Antibody Fv variants against an EexN family lipoprotein

The starting design is an antibody Fv of 225 residues, modelled against a helical surface of an EexN family lipoprotein from Gammaproteobacteria. All structures and binding outcomes here are computed, and none has been checked by experiment.

Target sequence: MKKLLLTLPFAALLTACGPASVEDLMEDPEKLGKILEDCSMKMAQGKDTNTEECQNAYEAQKRMAGNMMEGMMKQMGL

Starting design: VH: QITLKESGPTLVKPTQTLTLTCTFSGFSLNTPGVYMSWIRQPPGKALEWLASILRTGSQYYNPSLKSRLTVTKDTSKNQVVLTMTNMDPVDTATYYCARLFLFLPLYWGQGTLVTVSS VL: DIQMTQSPSSLSTSVGDRVTITCRASQDIDTFLAWYQQKPGKAPKLLIYDASKLVSGVASRFSGSGSGTDFTFTISSLQPEDVATYFCQQYIFVPPTFGQGTKLEIK

Backbone model:
Amino acid sequence: MKKLLLTLPFAALLTACGPASVEDLMEDPEKLGKILEDCSMKMAQGKDTNTEECQNAYEAQKRMAGNMMEGMMKQMGL
Amino acid sequence: QITLKESGPTLVKPTQTLTLTCTFSGFSLNTPGVYMSWIRQPPGKALEWLASILRTGSQYYNPSLKSRLTVTKDTSKNQVVLTMTNMDPVDTATYYCARLFLFLPLYWGQGTLVTVSS
Amino acid sequence: DIQMTQSPSSLSTSVGDRVTITCRASQDIDTFLAWYQQKPGKAPKLLIYDASKLVSGVASRFSGSGSGTDFTFTISSLQPEDVATYFCQQYIFVPPTFGQGTKLEIK
């Protein structure tokens, strides 16, 4: 009786379907910057920015700014 | 030690194109999350963000000025260049090079005053 | 663009006094608010980020508070070296935008 091995392609397809997570955006500053720009354009047009994509980007930026300041303090021995 | 320095003309005539160079040291543009940016301050007025560029060459522009601005980089020379077309007397300002983390300026150059007049 | 409005435009007070400066954003910016000190002829210096977090090496007499649209910057006891212009800045929306500044003087 052959075991059916579920392939990685199904998992990869699922990960391609949703908004990027906060963690994904923290690992991709270029993508984060683009989403922040797109969300700012939506707001200037009067469109809704209370979306998962925009809210994840805001959270990622908050965490990354805090991490950068922490790293600077450690590098300076503070 | 991180340093940034602006260089270029201090006087331009109306309609001319301004080109400013930022030369930096103490870091590499290849650090993720680092934006090299241009910010200006007209005399007695608020600071205004102009443009940013990343290590990948991705560019961000102030939408109100986008048609007049180009930002480029030379990573091997640690330089970022701003070009601003069709200068007008209202563009008289101190122009700063800055290192941002995303949209938060952490390090600034000394600035260079650019005067636009006939 | 997000408008950042500071109050007051200028302030003259005495060494040792408490200084309070306010900043209002035209839209909700959560805590994505920074405060800068700028002395004449010099670039701005970052003092506070995330509305209330003090940059390492900045004197503890400086503080910030607020979230959403209303923010406050405080110097608990004014020192002579604090004479400068102070700016708020939002850094969540593009373009990032700055307040017009508050000029602080000692009388």

Residues are numbered sequentially along each chain, not by an antibody scheme. Heavy-chain CDR-H1 and CDR-H2 sit by target P29, E30 and E37, while hydrophobic residues of CDR-H3 cover target L32, L36, M64, A65 and M68. Light-chain CDR-L1 meets target Y58, Q61 and K62, CDR-L2 reaches target M73, and CDR-L3 lies along target S40 and M43. This design is the first running best.

1. Heavy-chain R55F replaces a CDR-H2 arginine that forms a salt bridge with target E30. Against the target, the substitution makes for an essentially unchanged binder in the prediction. The phenylalanine finds no lasting contact, which suggests that the salt bridge contributes little, as is common for exposed ion pairs. The substitution is not kept.

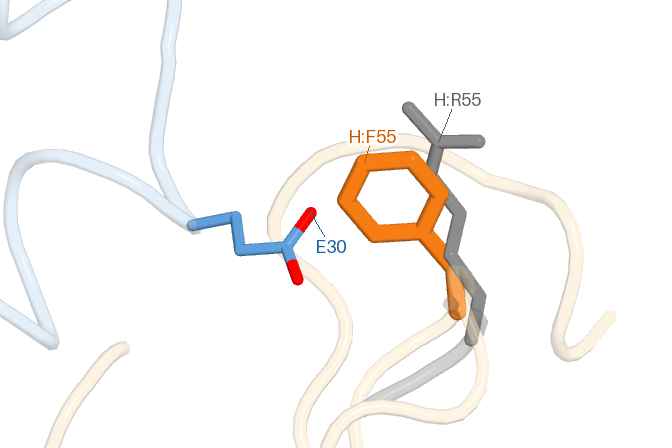
Heavy-chain R55F beside target E30, with the old side chain in gray, the new one in orange and the target in blue. Dashes in these pictures mark polar contacts in a single prediction; the discussion ignores those that don't recur across predictions.

2. Heavy-chain P32A removes a CDR-H1 proline that rests against target P29. Modelling suggests that the mutant retains its affinity. The alanine loses the contact, but heavy-chain Y35 gains a hydrogen bond to the backbone of target P29, which may offset the loss. The starting design remains the running best.

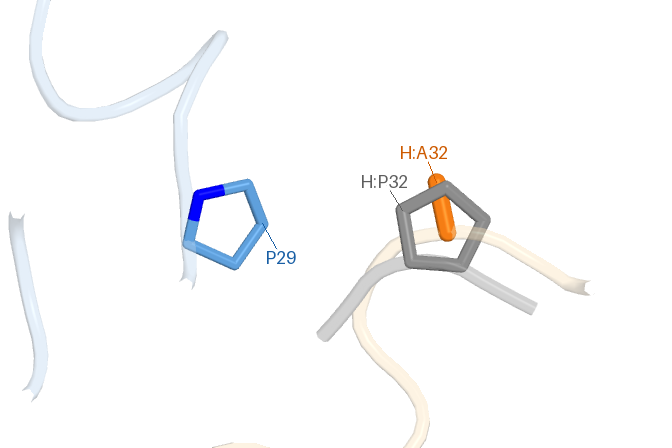
Heavy-chain P32A beside target P29.

3. Heavy-chain Y35R changes a CDR-H1 tyrosine that only grazes target P29 and G33. Following the substitution, the Fv is predicted to bind more tightly. The arginine forms a salt bridge with target E37, which heavy-chain F103 now also touches. The backbone of heavy-chain G33 gains a hydrogen bond to target E30, and light-chain Y49 meets target A65. The likely benefit is that a marginal contact gives way to a complementary charge pair. This mutant becomes the running best.

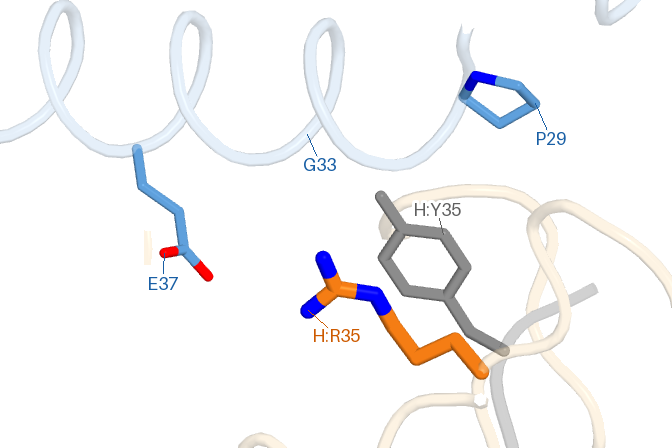
Heavy-chain Y35R with target P29, G33 and E37.

4. Heavy-chain R35Y + light-chain D50E + Y91F + F93E alters three loops. Heavy-chain R35 pairs with target E37, and light-chain D50 brushes target K62. Light-chain Y91 has a backbone hydrogen bond to target Q61, and light-chain F93 covers target S40 and M43. The combination makes for a far worse predicted binder. The mutant cannot be placed reliably on the target, so its contacts are unknown. Losing the salt bridge and putting a charge beside a methionine are both plausible costs, but neither is isolated. The set is dropped.

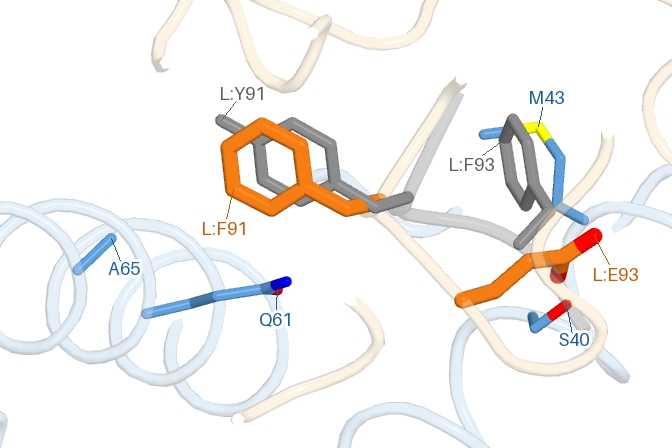
Light-chain F93E + Y91F laid onto the earlier design's pose, with target S40, M43, Q61 and A65.

5. The next mutant is heavy-chain Y60N + light-chain D50E + I92Y + V94Q. Heavy-chain Y60 and light-chain V94 both touch target E37, and the valine has a backbone hydrogen bond to target S40. Light-chain D50 skims target K62, and light-chain I92 lies against target Y58. Modelling suggests that the Fv loses affinity. The asparagine hydrogen-bonds to target E37, the glutamate meets target K62, the new tyrosine spans target M43 and Y58, and the glutamine keeps only the backbone bond. Elsewhere, CDR-H3 loses contacts with target L36 and A65, and light-chain Y91 loses its bond to target Q61. These central losses may outweigh the local gains, and the set is not kept.

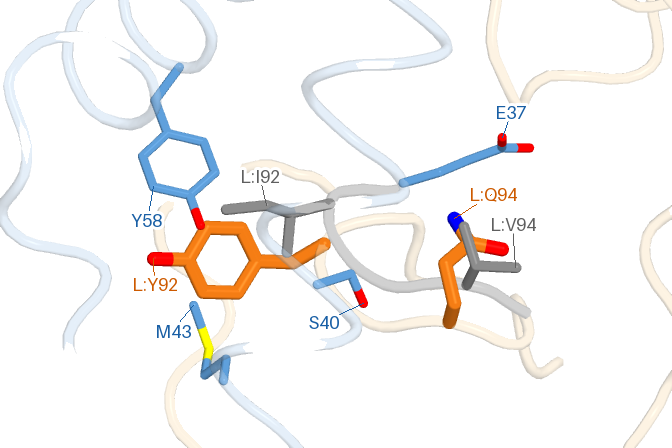
Light-chain I92Y + V94Q with target E37, S40, M43 and Y58.

6. Light-chain I92W enlarges the CDR-L3 residue that contacts target Y58. Following the substitution, the Fv is expected to bind less tightly. The tryptophan reaches target Y58, Q61 and K62, but light-chain F93 comes away from target S40 and heavy-chain Y107 from target M72. The rigid indole probably fits only at the expense of other parts of the interface. Isoleucine stays.

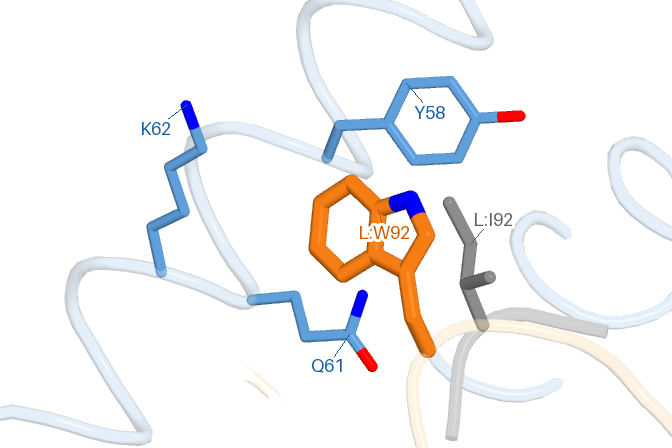
Light-chain I92W with target Y58, Q61 and K62.

7. Heavy-chain R35Y + T56S + light-chain F32N + I92M changes both chains. Heavy-chain R35 pairs with target E37, and heavy-chain T56 touches target E30. Light-chain F32 lies across target Y58, Q61 and K62, and light-chain I92 shares target Y58. Together the substitutions make for a worse binder in the model. The tyrosine hydrogen-bonds to the backbone of target P29 and the serine to target E30, and the methionine keeps target Y58. The asparagine hardly reaches target K62, and the salt bridges to target E30 and E37 disappear. Loss of the phenyl ring and of the pairing with target E37 may explain the result, though the effects cannot be separated. The running best is unchanged.

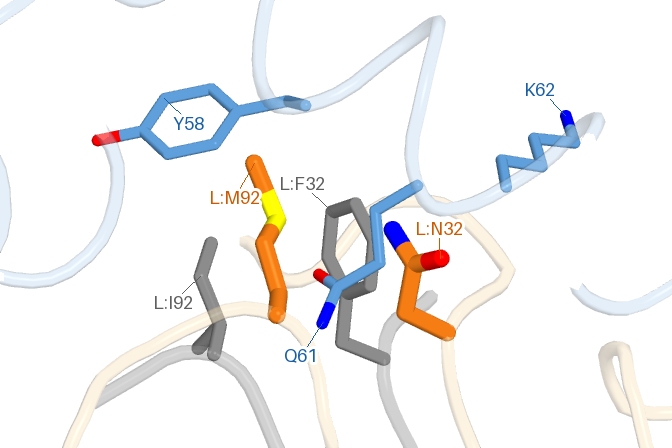
Light-chain F32N + I92M with target Y58, Q61 and K62.

8. Heavy-chain Q59K adds a positive charge at a CDR-H2 position with no persistent target contact. Modelling suggests that affinity is retained. The lysine also stays clear of the target, so its charge presumably has no partner. It is not carried forward.

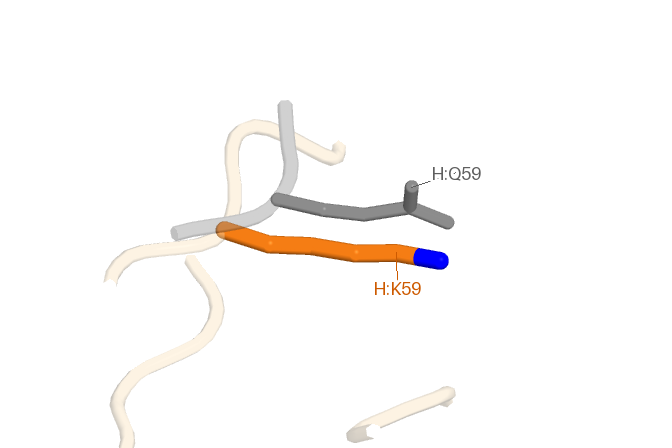
Heavy-chain Q59K, with no target residue near enough to be drawn.

9. Heavy-chain G33N adds a side chain to the CDR-H1 glycine whose backbone hydrogen-bonds to target E30. Following the substitution, the Fv is predicted to bind less tightly. The asparagine leans on target P29, and the backbone bond is gone. A polar amide against a proline ring is probably poor compensation for that bond. Glycine stays.

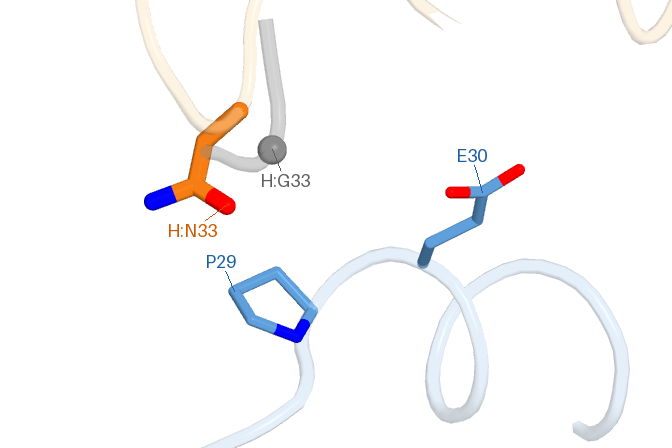
Heavy-chain G33N with target P29 and E30.

10. Light-chain I92M, now on its own, replaces the isoleucine against target Y58. It makes for a better predicted binder. The methionine touches the same residue, so the contacts alone do not explain the gain. A flexible, unbranched side chain may simply fit the aromatic ring more closely. The result also suggests that this substitution is not the liability in mutant 7. It joins heavy-chain Y35R in the running best.

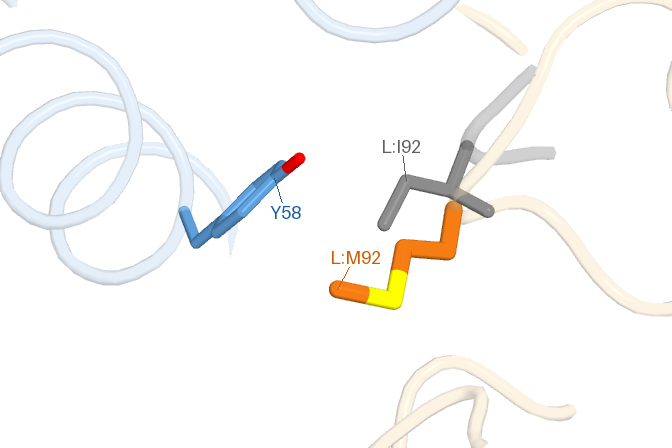
Light-chain I92M beside target Y58.

11. Light-chain F32T replaces the CDR-L1 ring that spans target Y58, Q61 and K62. Modelling suggests a large loss of affinity. The threonine makes only glancing contact with target Q61, and light-chain Y49 loses target A65, although light-chain S56 picks up target L78. A small polar residue apparently cannot cover the tyrosine ring and the aliphatic stretches of the neighbouring glutamine and lysine. Phenylalanine is retained.

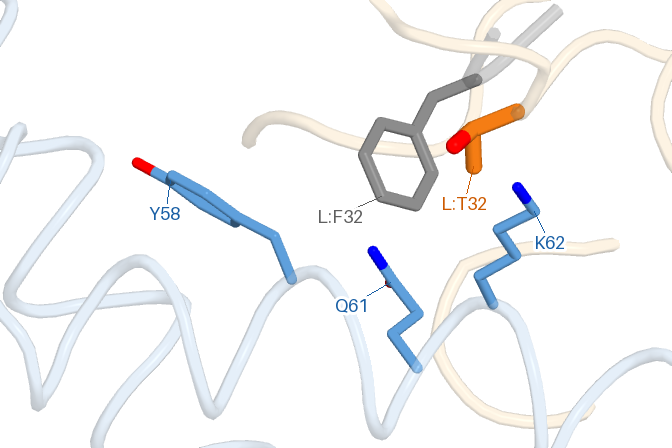
Light-chain F32T with target Y58, Q61 and K62.

12. Light-chain V94L lengthens a CDR-L3 residue that, in the running best, touches target S40 and has a backbone hydrogen bond to it. Following the substitution, the Fv is expected to bind more tightly. The leucine keeps the bond and extends to target E37, which also gains a hydrogen bond from heavy-chain Y60. Farther away, heavy-chain L104 meets target M69 and light-chain V55 meets target M73. The added reach probably helps both chains close around target E37. This mutant becomes the running best.

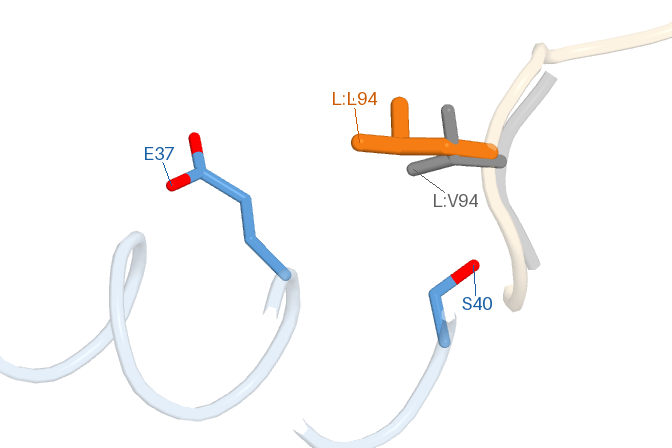
Light-chain V94L with target E37 and S40.

13. Heavy-chain G33L puts a hydrophobic side chain on the glycine whose backbone bonds to target E30. In the model, it makes for a binder of about the same strength. The bond is lost, as is the contact of heavy-chain L104 with target M69, but the leucine lies against target P29 and M64. Reaching the methionine, which asparagine does not do, may balance those losses. The running best is unchanged.

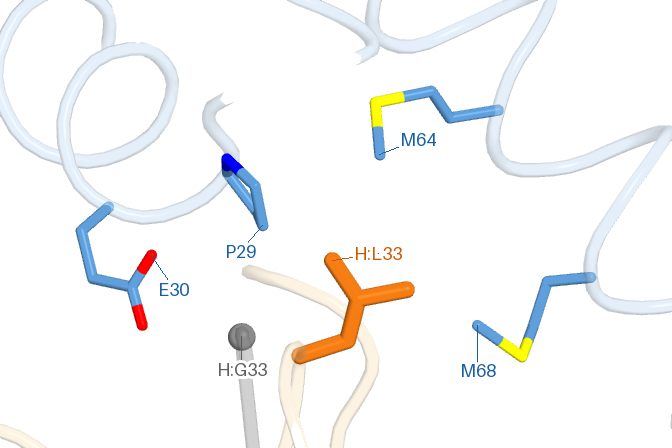
Heavy-chain G33L with target P29, E30, M64 and M68.

14. Heavy-chain G33L + R35Y + R55H + light-chain L94Q alters the partners of two target glutamates. Target E30 has a backbone hydrogen bond from heavy-chain G33 and a salt bridge with heavy-chain R55. Target E37 pairs with heavy-chain R35 and touches light-chain L94, which also bonds to target S40. Modelling suggests that the Fv gains affinity. The new leucine covers target P29 and M64, the tyrosine rests on target E37 and hydrogen-bonds to it, and the histidine hydrogen-bonds to target E30. The glutamine preserves its predecessor's contacts. Heavy-chain P32 gains target P29 and E30, and light-chain Q27 gains target M43, while heavy-chain Y60, L102 and L104 give up some interactions. Hydrogen bonds combined with closer packing appear able to replace the salt bridges, but no single substitution can be credited. The whole set enters the running best.

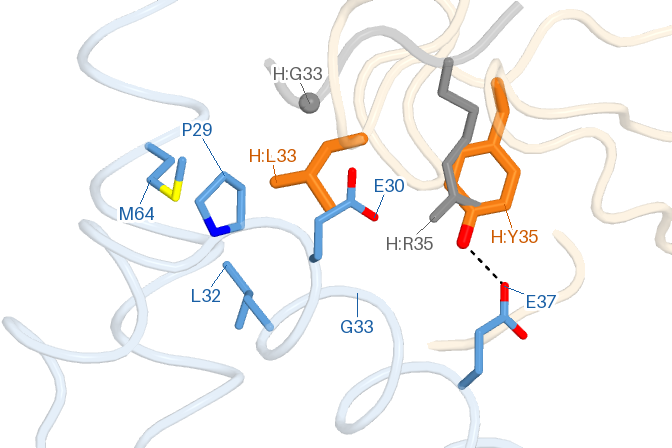
Heavy-chain G33L + R35Y with target P29, E30, E37 and M64.

15. Light-chain D30E + D50Y + S56T + Q94H touches every light-chain loop. In that order, the old residues form a salt bridge with target K62, lie against the same lysine, contact target M73, and engage target E37 and S40. Following the substitutions, the Fv is predicted to bind less tightly. The tyrosine, threonine and histidine keep their partners, but the glutamate hydrogen-bonds to target Q55 instead. Light-chain T31 also loses its bond to target K62, and heavy-chain P32 and F103 release target E30 and E37, respectively. Weaker polar anchoring of the lysine is a likely cause, though it is not tested alone. The set is dropped.

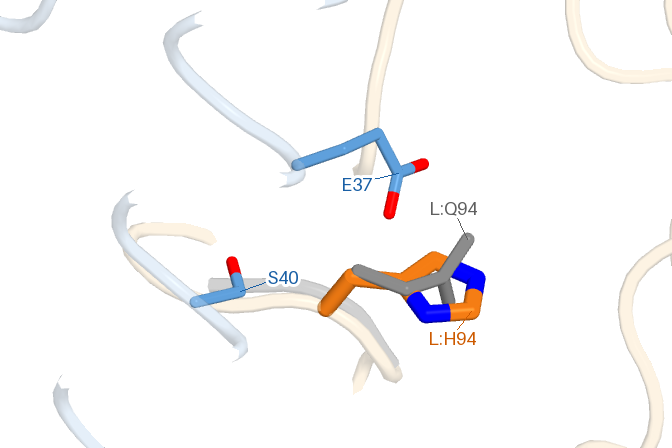
Light-chain Q94H with target E37 and S40.

16. Heavy-chain F101L shrinks the CDR-H3 residue that covers target M64, A65 and M68. It makes for a worse predicted binder. The leucine keeps target A65 and M68 but misses M64, and light-chain V55 loses target M69. Hydrophobicity alone seems insufficient here, and the broad ring probably suits the flanking methionines better. Phenylalanine stays.

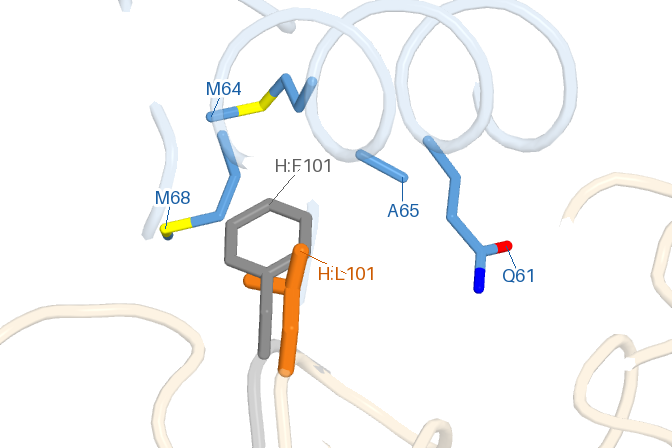
Heavy-chain F101L with target Q61, M64, A65 and M68.

17. Light-chain F32K puts a long, charged side chain in place of the ring on target Y58, Q61 and K62. Modelling suggests that affinity falls sharply. The Fv shifts on the target, leaving the lysine against target K62 and A65. Heavy-chain F101 slides from target M64 and A65 to M69 and M72, and heavy-chain Y35 loses its hydrogen bond to target E37. As with threonine, the missing ring is the likely cause, perhaps compounded by repulsion between the lysines. The substitution is not kept.

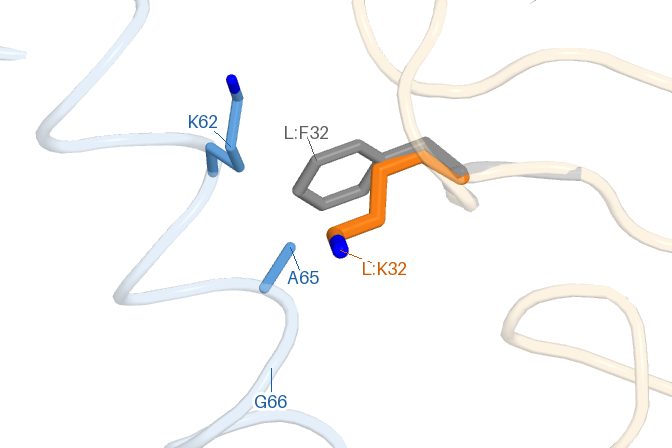
Light-chain F32K with target K62, A65 and G66, with the old binder laid onto the new pose.

18. Light-chain F93Y adds a hydroxyl to the CDR-L3 ring on target S40 and M43. Following the substitution, the Fv is expected to bind about as tightly as the running best. The tyrosine keeps those contacts and also reaches target Y58, which suggests that the shared ring does most of the work. The running best stands.

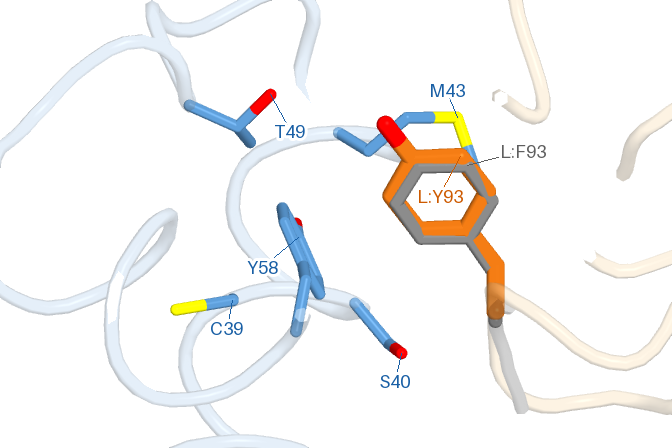
Light-chain F93Y with target C39, S40, M43, T49 and Y58.

The best design overall is mutant 14. It differs from the start by heavy-chain G33L + R55H + light-chain I92M + V94Q, with heavy-chain position 35 back at tyrosine. It is predicted to bind far better than the starting design, and its interface is modelled with confidence.

Final design: VH: QITLKESGPTLVKPTQTLTLTCTFSGFSLNTPLVYMSWIRQPPGKALEWLASILHTGSQYYNPSLKSRLTVTKDTSKNQVVLTMTNMDPVDTATYYCARLFLFLPLYWGQGTLVTVSS VL: DIQMTQSPSSLSTSVGDRVTITCRASQDIDTFLAWYQQKPGKAPKLLIYDASKLVSGVASRFSGSGSGTDFTFTISSLQPEDVATYFCQQYMFQPPTFGQGTKLEIK

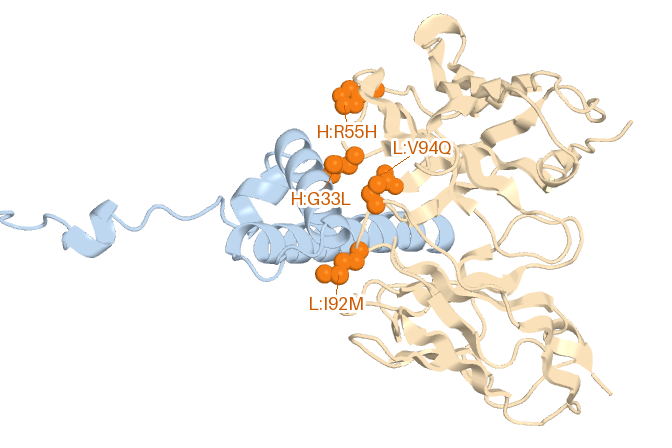
The whole final complex, with the target in pale blue, the binder in pale orange and the side chains that differ from the start as orange spheres.

Against this target, the predictions favor an interface built on aromatic rings: light-chain F32 across target Y58, Q61 and K62, and heavy-chain F101 over target M64, A65 and M68. Beside them, light-chain position 92 does best with a flexible methionine against target Y58, and light-chain position 93 accepts phenylalanine or tyrosine over target S40 and M43. At light-chain position 94, the better designs carry leucine or glutamine, reaching target E37 while keeping the backbone bond to target S40.

Among polar contacts, the predictions favor a partner for target E37 at heavy-chain position 35, either arginine or, in the final combination, a hydrogen-bonding tyrosine. They also appear to favor keeping light-chain D30 and T31 on target K62, although that evidence comes from a combined mutant. The salt bridge from heavy-chain position 55 to target E30 is dispensable, and heavy-chain position 33 accepts glycine or a leucine that reaches target M64. The substitutions to avoid are asparagine at heavy-chain position 33, the smaller leucine at heavy-chain position 101, bulky tryptophan at light-chain position 92 and, above all, a small polar or charged residue in place of light-chain F32.